The binder, a nanobody, covered a patch of a DUF4286 family protein from Pseudomonadota. This surface joined a helical stretch bearing charged and hydrophobic side chains to the end of another helix and the loop beyond it.

Target sequence: MKKEHCMPLPENLLIVEAVIDPSVEDQWNRWYDEVHLPEIVDCPGFRSGQRYVSESDEGRTYVSVYELDAPEALKGAEFASRRGWGPFGSQVKFKTRLYTRRSQILGE

Starting binder: QLQLVESGGGLVQAGGSMRLSCAASGSIDIYYIGWHRQAPGKQRELVAAIFPTGIFYDDSVKGRFTISRDNTKNTVYLQMNSLKVEDTAVYYCARYSTSEPNLAYWGQGTQVTVSS

Computed backbone of the complex, before any changes:
């Protein structure tokens, strides 16, 4: 009996790393989850978006991972109008990168 | 240069209602516009924001405040109902940049005072 196969990640991901000022972190997370993440994922060429948090001795860091159809998704008018940090711009330190799959191994 | 002008503030009794207006000197129809407030001795805090496709409210005002916009007048409104003394603050309108994410354009503010 073969193992069930999970769908692999697409070739292109947009990954956003962020550190947020603690004084606005709760409000920023609610805004991100309720408004920002859905609006970005609804842009043409975006398949999905997920947010992750890492807590360590060095502090708390957030990562958003967006699955894309192709890099051209980042050139759309909807994404251009919805990107950014809205009301939290001065309180976020962030890094955004487009990643292309380098290698892949699928389980059997 | 974008200008934002708030109006509609004043004195109101607790439980009362008030509507604030934020008039922009340019188009707002594709931009994020929000209301912030700052009480004496406190940090400025987000109250509500309106986006082309959605709306955000801080939990402290949800159900009592309503943000809306009229794109033909380049104006954003904040309808404030069931006002509490804790809502006393200077209310500021802001437009947030999408090209320079750390920037925003701020109005000069309008005072709201809620008396018991």
């Amino acid at each position: 009996m073969k193992k069930e196969h999970c769908m692999p990640l697409p070739e292109n991901l947009l990954i956003v790393e962020a550190v947020i000022d603690p004084s606005v972190e709760d409000q920023w997370n609610r805004w991100y989850d309720e408004v920002h993440l859905p609006e970005i994922v609804d842009c043409p060429g975006f398949r999905s978006g997920q947010r992750y948090v890492s807590e360590s001795d060095e502090g708390r860091t957030y990562v958003s991972v967006y699955e894309l159809d192709a890099p051209e998704a980042l050139k759309g008018a909807e994404f251009a109008s919805r990107r950014g940090w809205g009301p939290f711009g001065s309180q976020v330190k962030f890094k955004t990168r487009l990643y292309t799959r380098r290698s892949q191994i699928l389980g059997e | 240069q974008l200008q934002l002008v708030e109006s509609g503030g004043g004195l109101v009794q607790a439980g009362g209602s008030m509507r604030l207006s934020c008039a922009a000197s340019g188009s707002i129809d594709i931009y994020y516009i929000g209301w912030h407030r700052q009480a004496p001795g406190k940090q400025r805090e987000l109250v509500a924001a309106i986006f082309p496709t959605g709306i955000f409210y801080d939990d402290s005002v949800k159900g009592r405040f309503t943000i809306s916009r009229d794109n033909t007048k380049n104006t954003v409104y904040l309808q404030m109902n069931s006002l509490k003394v804790e809502d006393t603050a200077v209310y500021y309108c802001a437009r947030y940049s999408t090209s320079e994410p750390n920037l925003a354009y701020w109005g000069q503010g309008t005072q709201v005072t809620v008396s018991s």

All structures and binding outcomes here were computed predictions, and none was measured experimentally. Numbering runs sequentially along each chain, not by an antibody scheme. Every substitution was made in the binder, each trial building on the best design so far, the current lead.

## Trial 1: position 53

T to L at position 53 replaced a CDR2 threonine that touched and hydrogen-bonded to target E39. Predicted affinity rose, and the variant became the current lead. Leucine held E39 through a backbone hydrogen bond and also reached target D42, so its longer, uncharged side chain probably improved packing.

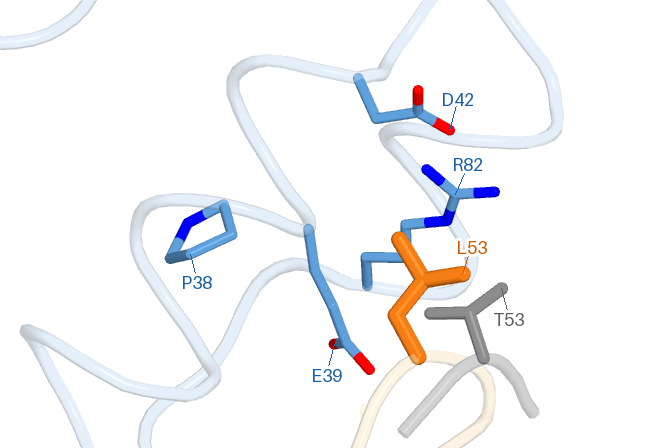
T to L at position 53, with the old side chain gray, the new one orange and target P38, E39, D42 and R82 blue. Only one of the repeated predictions is pictured each time, with dashes for its possible hydrogen bonds; the discussion ignores those that don't recur across predictions.

## Trial 2: positions 53 and 96

L to Y at position 53, beside target E39 and D42, accompanied Y to M at position 96, where CDR3 rested on target G86 and P87. The pair was predicted to make the binder stick far less tightly. No reliable pose emerged, and neither substitution could be singled out.

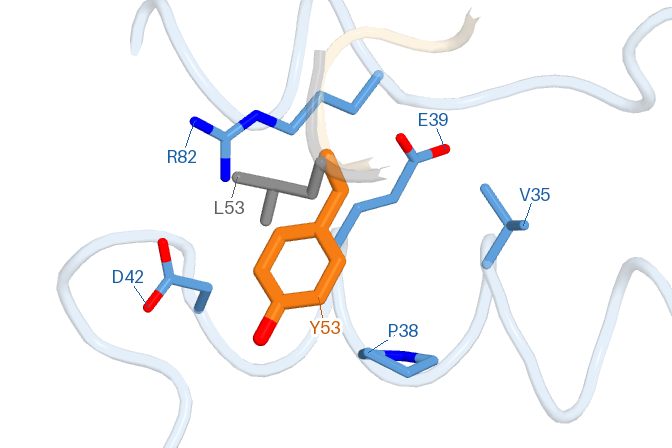
L to Y at position 53, near target E39, D42 and R82.

## Trial 3: positions 57 and 96

Y to R at position 57, whose backbone hydrogen-bonded to target R30, came with Y to D at position 96, against target G86 and P87. The variant was expected to bind far worse. Its placement was uncertain, although a charge against that loop may have been costly.

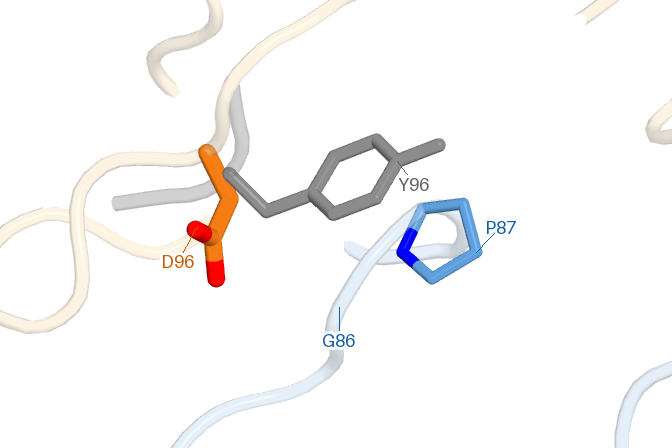
Y to D at position 96, beside target G86 and P87.

## Trial 4: position 55

I to T at position 55 altered a CDR2 residue that only grazed target V35. The modeled complex suggested essentially unchanged binding, and isoleucine stayed. Threonine was equally peripheral, which probably explained the tolerance.

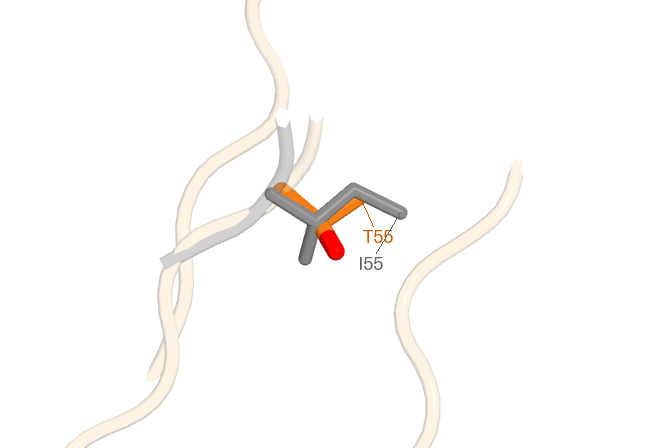
I to T at position 55, with no target residue close enough to draw.

## Trial 5: position 53

L to E at position 53 removed the leucine lying against target E39 and D42. This was predicted to leave a poorer binder than the current lead. Glutamate touched target P38 and E39 but brought its negative charge near D42, suggesting repulsion.

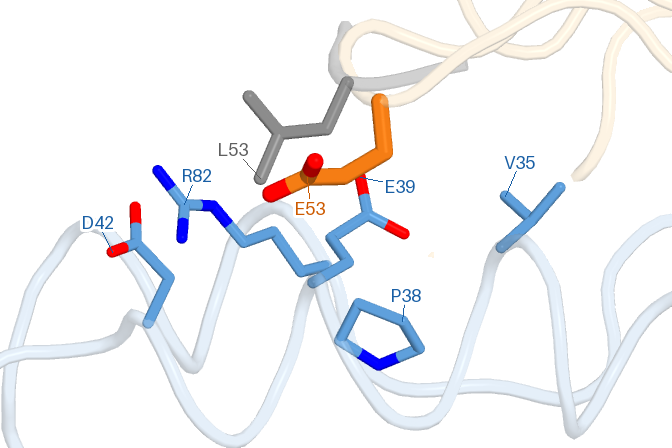
L to E at position 53, near target P38, E39 and D42.

## Trial 6: positions 56 and 96

F to Y at position 56, which contacted target Q27, R30 and W31, was combined with Y to K at position 96, on target G86 and P87. Computed binding fell sharply. Without a dependable pose, the loss could not be traced to particular contacts.

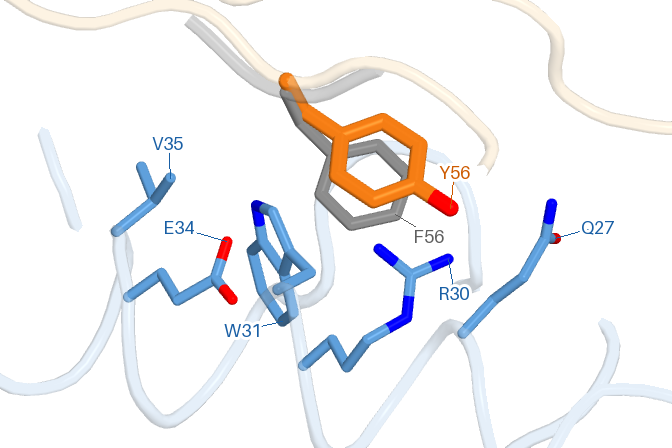
F to Y at position 56, laid onto the earlier design's pose beside target Q27, R30 and W31.

## Trial 7: position 102

N to Y at position 102 replaced a CDR3 asparagine hydrogen-bonded to the backbone of target G89. Predicted affinity stayed about the same, and the substitution was not kept. Tyrosine merely brushed target G89 and S90, implying that the lost bond had contributed little.

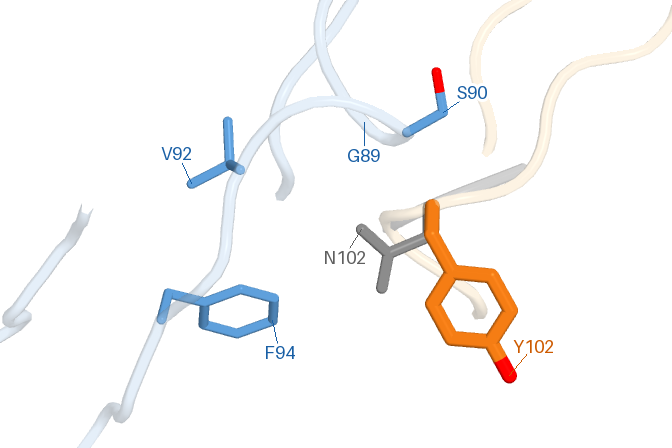
N to Y at position 102, near target G89 and S90.

## Trial 8: positions 32 and 51

Y to K at position 32 was paired with F to W at position 51. The CDR1 tyrosine had touched target R82 and hydrogen-bonded to target E39 and the S81 backbone, while the phenylalanine lay on target W31 and V35. The binder was predicted to stick much less tightly. It could not be placed with confidence; crowding by tryptophan or lysine's charge near R82 might have been responsible.

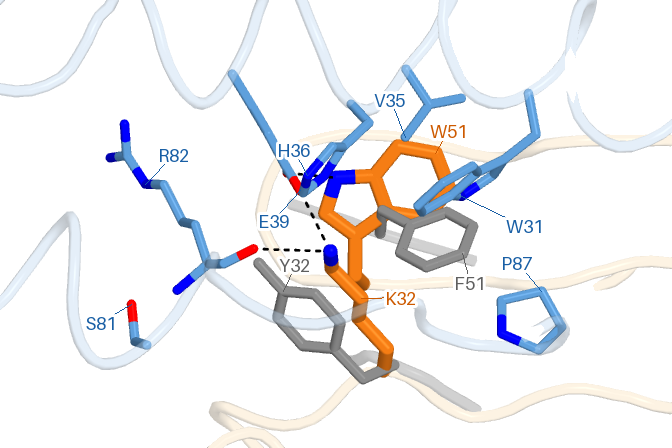
Y to K at position 32 and F to W at position 51, with target W31, V35, E39 and R82.

## Trial 9: positions 100 and 101

E to P at position 100 changed a residue without steady target contact, and P to Y at position 101 changed one touching target G84 and F94. The variant was expected to bind better and became the current lead. The new proline met target R83, G84 and F94, while tyrosine also lay against F94. This broader CDR3 packing may have outweighed lost contacts, including those of binder Y32 with target E39 and R82.

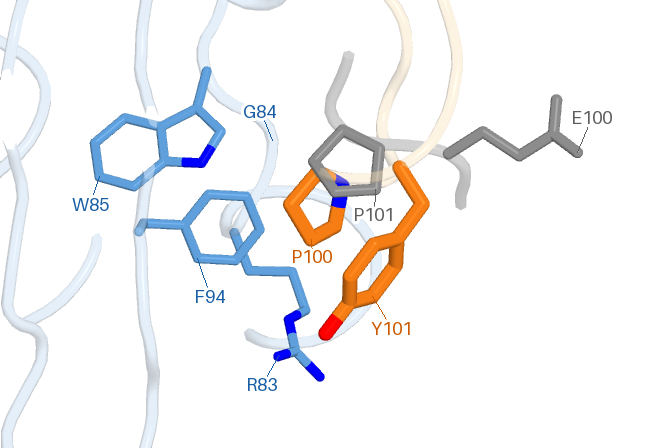
E to P at position 100 and P to Y at position 101, beside target R83, G84 and F94.

## Trial 10: position 96

Y to F at position 96 removed only the hydroxyl from the ring against target G86 and P87. Modeling suggested far looser binding, with no trustworthy pose. The hydroxyl therefore appeared important, although the tyrosine's packing contacts did not explain why.

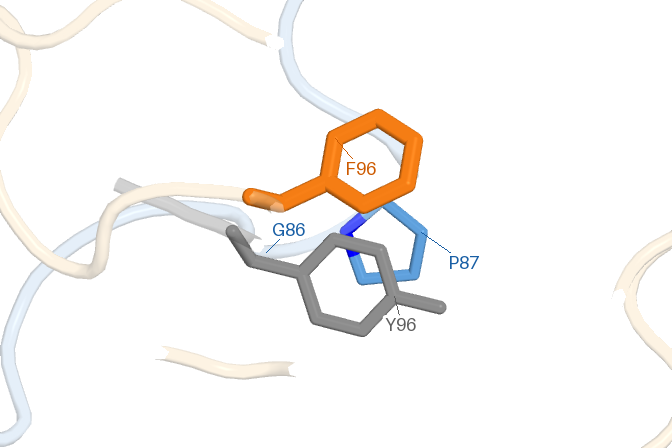
Y to F at position 96, beside target G86 and P87.

## Trial 11: positions 55 and 57

I to T at position 55, at the fringe of target V35, accompanied Y to F at position 57, whose backbone bonded to target R30. Binding was predicted to remain much like that of the current lead, which was retained. Both new residues only skimmed those partners, suggesting that neither position bore much load.

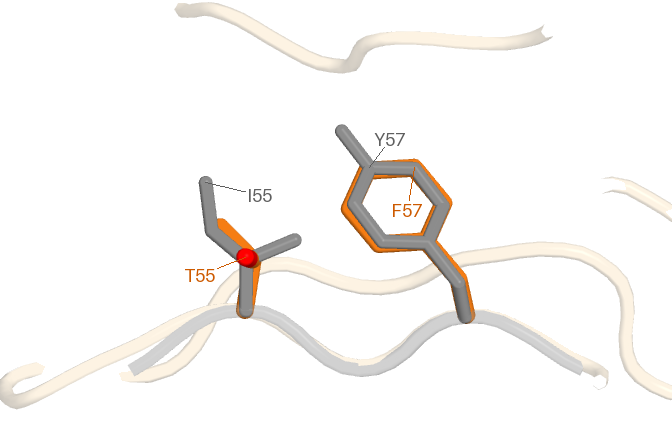
I to T at position 55 and Y to F at position 57, with no target residue close enough to draw.

## Trial 12: positions 96 and 100

Y to K at position 96, on target G86 and P87, came with P to Q at position 100, on target R83, G84 and F94. Computed binding dropped steeply. No convincing pose formed, plausibly because flexible polar chains had replaced rings fitted against the target.

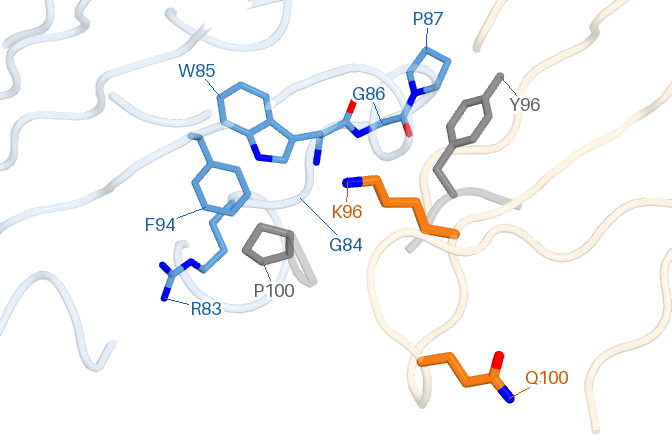
Y to K at position 96 and P to Q at position 100, laid onto the earlier design's pose near target R83 to P87 and F94.

## Trial 13: position 54

G to R at position 54 added a side chain where CDR2 had made no lasting contact. Predicted affinity increased, and the variant became the current lead. Arginine lay along target V35, P38 and E39, with a backbone hydrogen bond to E39. Its long chain probably covered unused helix surface, and its charge may have suited the acidic surroundings.

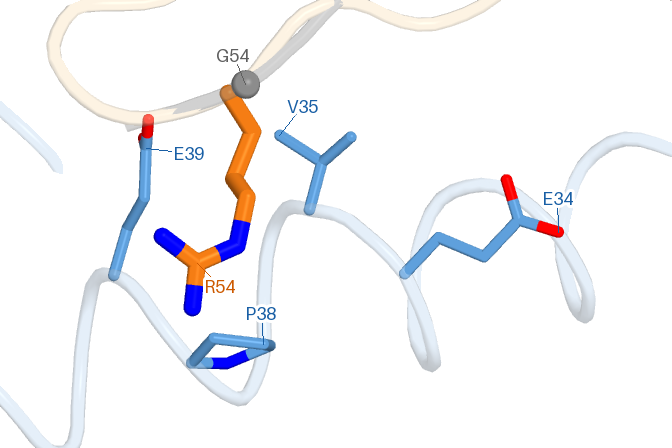
G to R at position 54, with target E34, V35, P38 and E39.

## Trial 14: position 100

P to I at position 100 replaced the proline against target R83, G84 and F94. The binder was predicted to hold less tightly. Isoleucine kept R83 and F94 but lost G84; binder T98 also lost its backbone bond to G84, and binder Y101 left F94. Proline's rigidity may have supported the loop's shape.

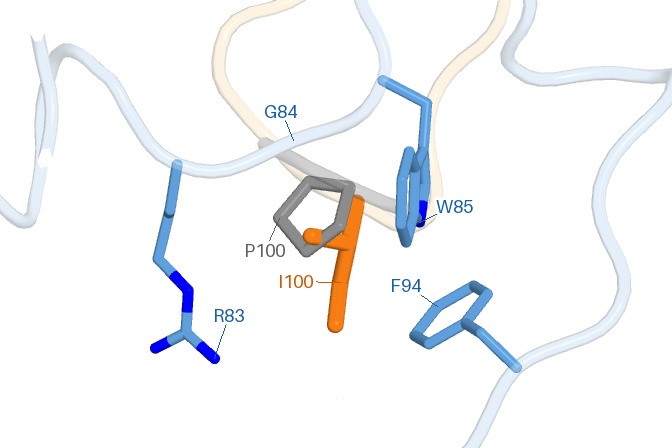
P to I at position 100, near target R83, G84 and F94.

## Trial 15: position 104

A to N at position 104 changed a CDR3 residue with no consistent target contact. The variant was expected to bind about equally well and was not adopted. Asparagine hydrogen-bonded to the backbone of target G86, perhaps only repaying the cost of shedding water.

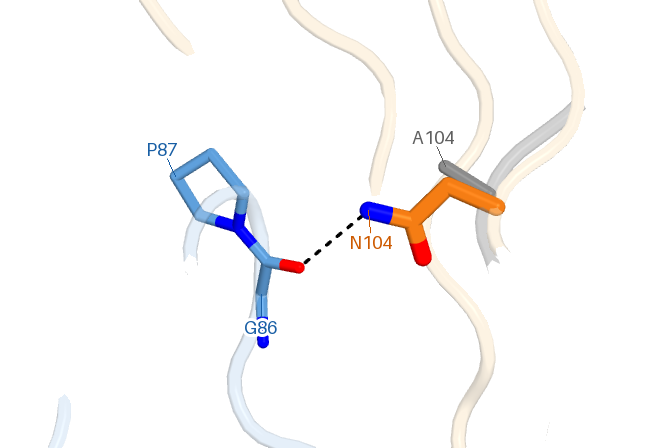
A to N at position 104, beside target G86 and P87.

## Trial 16: positions 53 and 58

L to R at position 53, against target E39 and D42, accompanied D to Y at position 58, which had hydrogen-bonded to target Q27 and formed a salt bridge with target R30. The modeled complex suggested much weaker binding. Arginine paired with D42 but approached the positive target R82, while tyrosine simply leaned on Q27. Repulsion, lost polar contacts or both could have contributed.

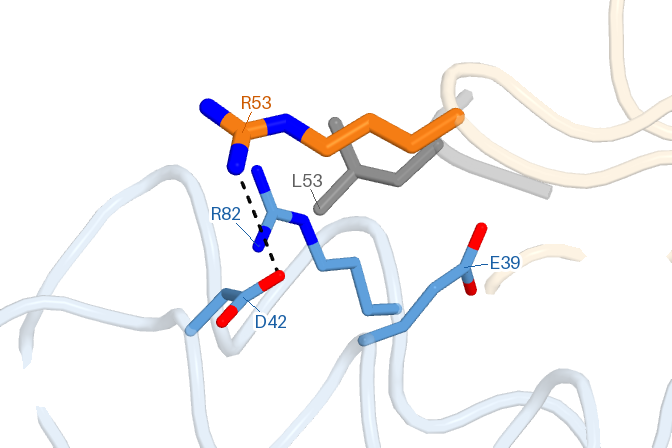
L to R at position 53, among target E39, D42 and R82.

## Trial 17: positions 32 and 102

Y to N at position 32, hydrogen-bonded to the backbone of target S81, came with N to G at position 102, by then without steady contact. The pair was predicted to give a better binder and was kept. Asparagine preserved the S81 bond, and glycine made no stable contact. Binder F51 and P52 gained target P87 and R82, respectively, although binder D58 lost its salt bridge. The loops may have settled differently, but neither substitution could be credited alone.

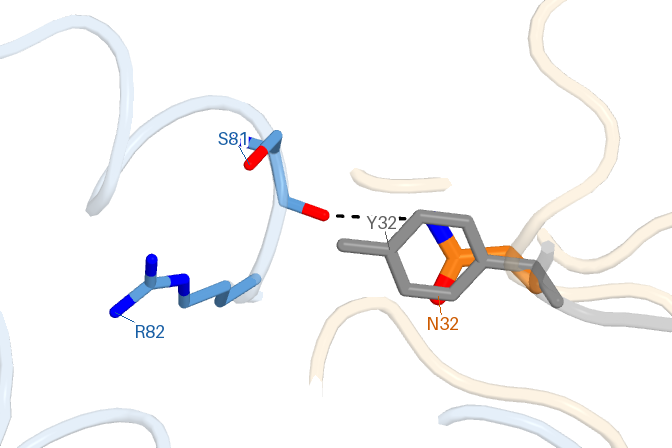
Y to N at position 32, beside target S81 and R82.

## The final design

The best design came from trial 17. It carried N32, L53, R54, P100, Y101 and G102, and was predicted to bind far better than the start, with a confidently modeled interface.

Final binder: QLQLVESGGGLVQAGGSMRLSCAASGSIDIYNIGWHRQAPGKQRELVAAIFPLRIFYDDSVKGRFTISRDNTKNTVYLQMNSLKVEDTAVYYCARYSTSPYGLAYWGQGTQVTVSS

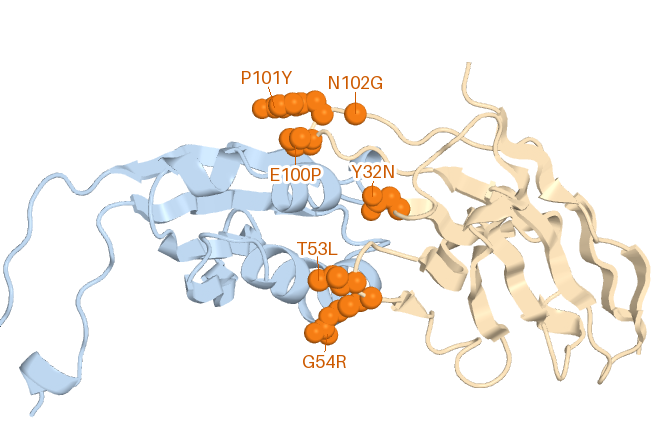
The final complex, with the target pale blue, the binder pale orange and side chains differing from the start as orange spheres.

Along the target's helical stretch, the predictions favored a design with aromatic binder F51 and F56 over target W31 and V35, an uncharged leucine at 53 beside target E39 and D42, and a long arginine at 54. Binder D58 and D59 supplied polar partners for target Q27 and R30. Around the target loop, they favored binder Y96 on target G86 and P87, supported by framework H36 and L46, and the binder pair P100 and Y101 against target F94. Smaller residues at binder positions 32 and 102 were favored together.

The predictions disfavored every variant lacking binder Y96, even the one with phenylalanine, as well as glutamate at 53 and isoleucine at 100. The binder combinations K32 with W51 and R53 with Y58 also fared badly, while the substitutions tried at 55 and 104 offered no predicted gain.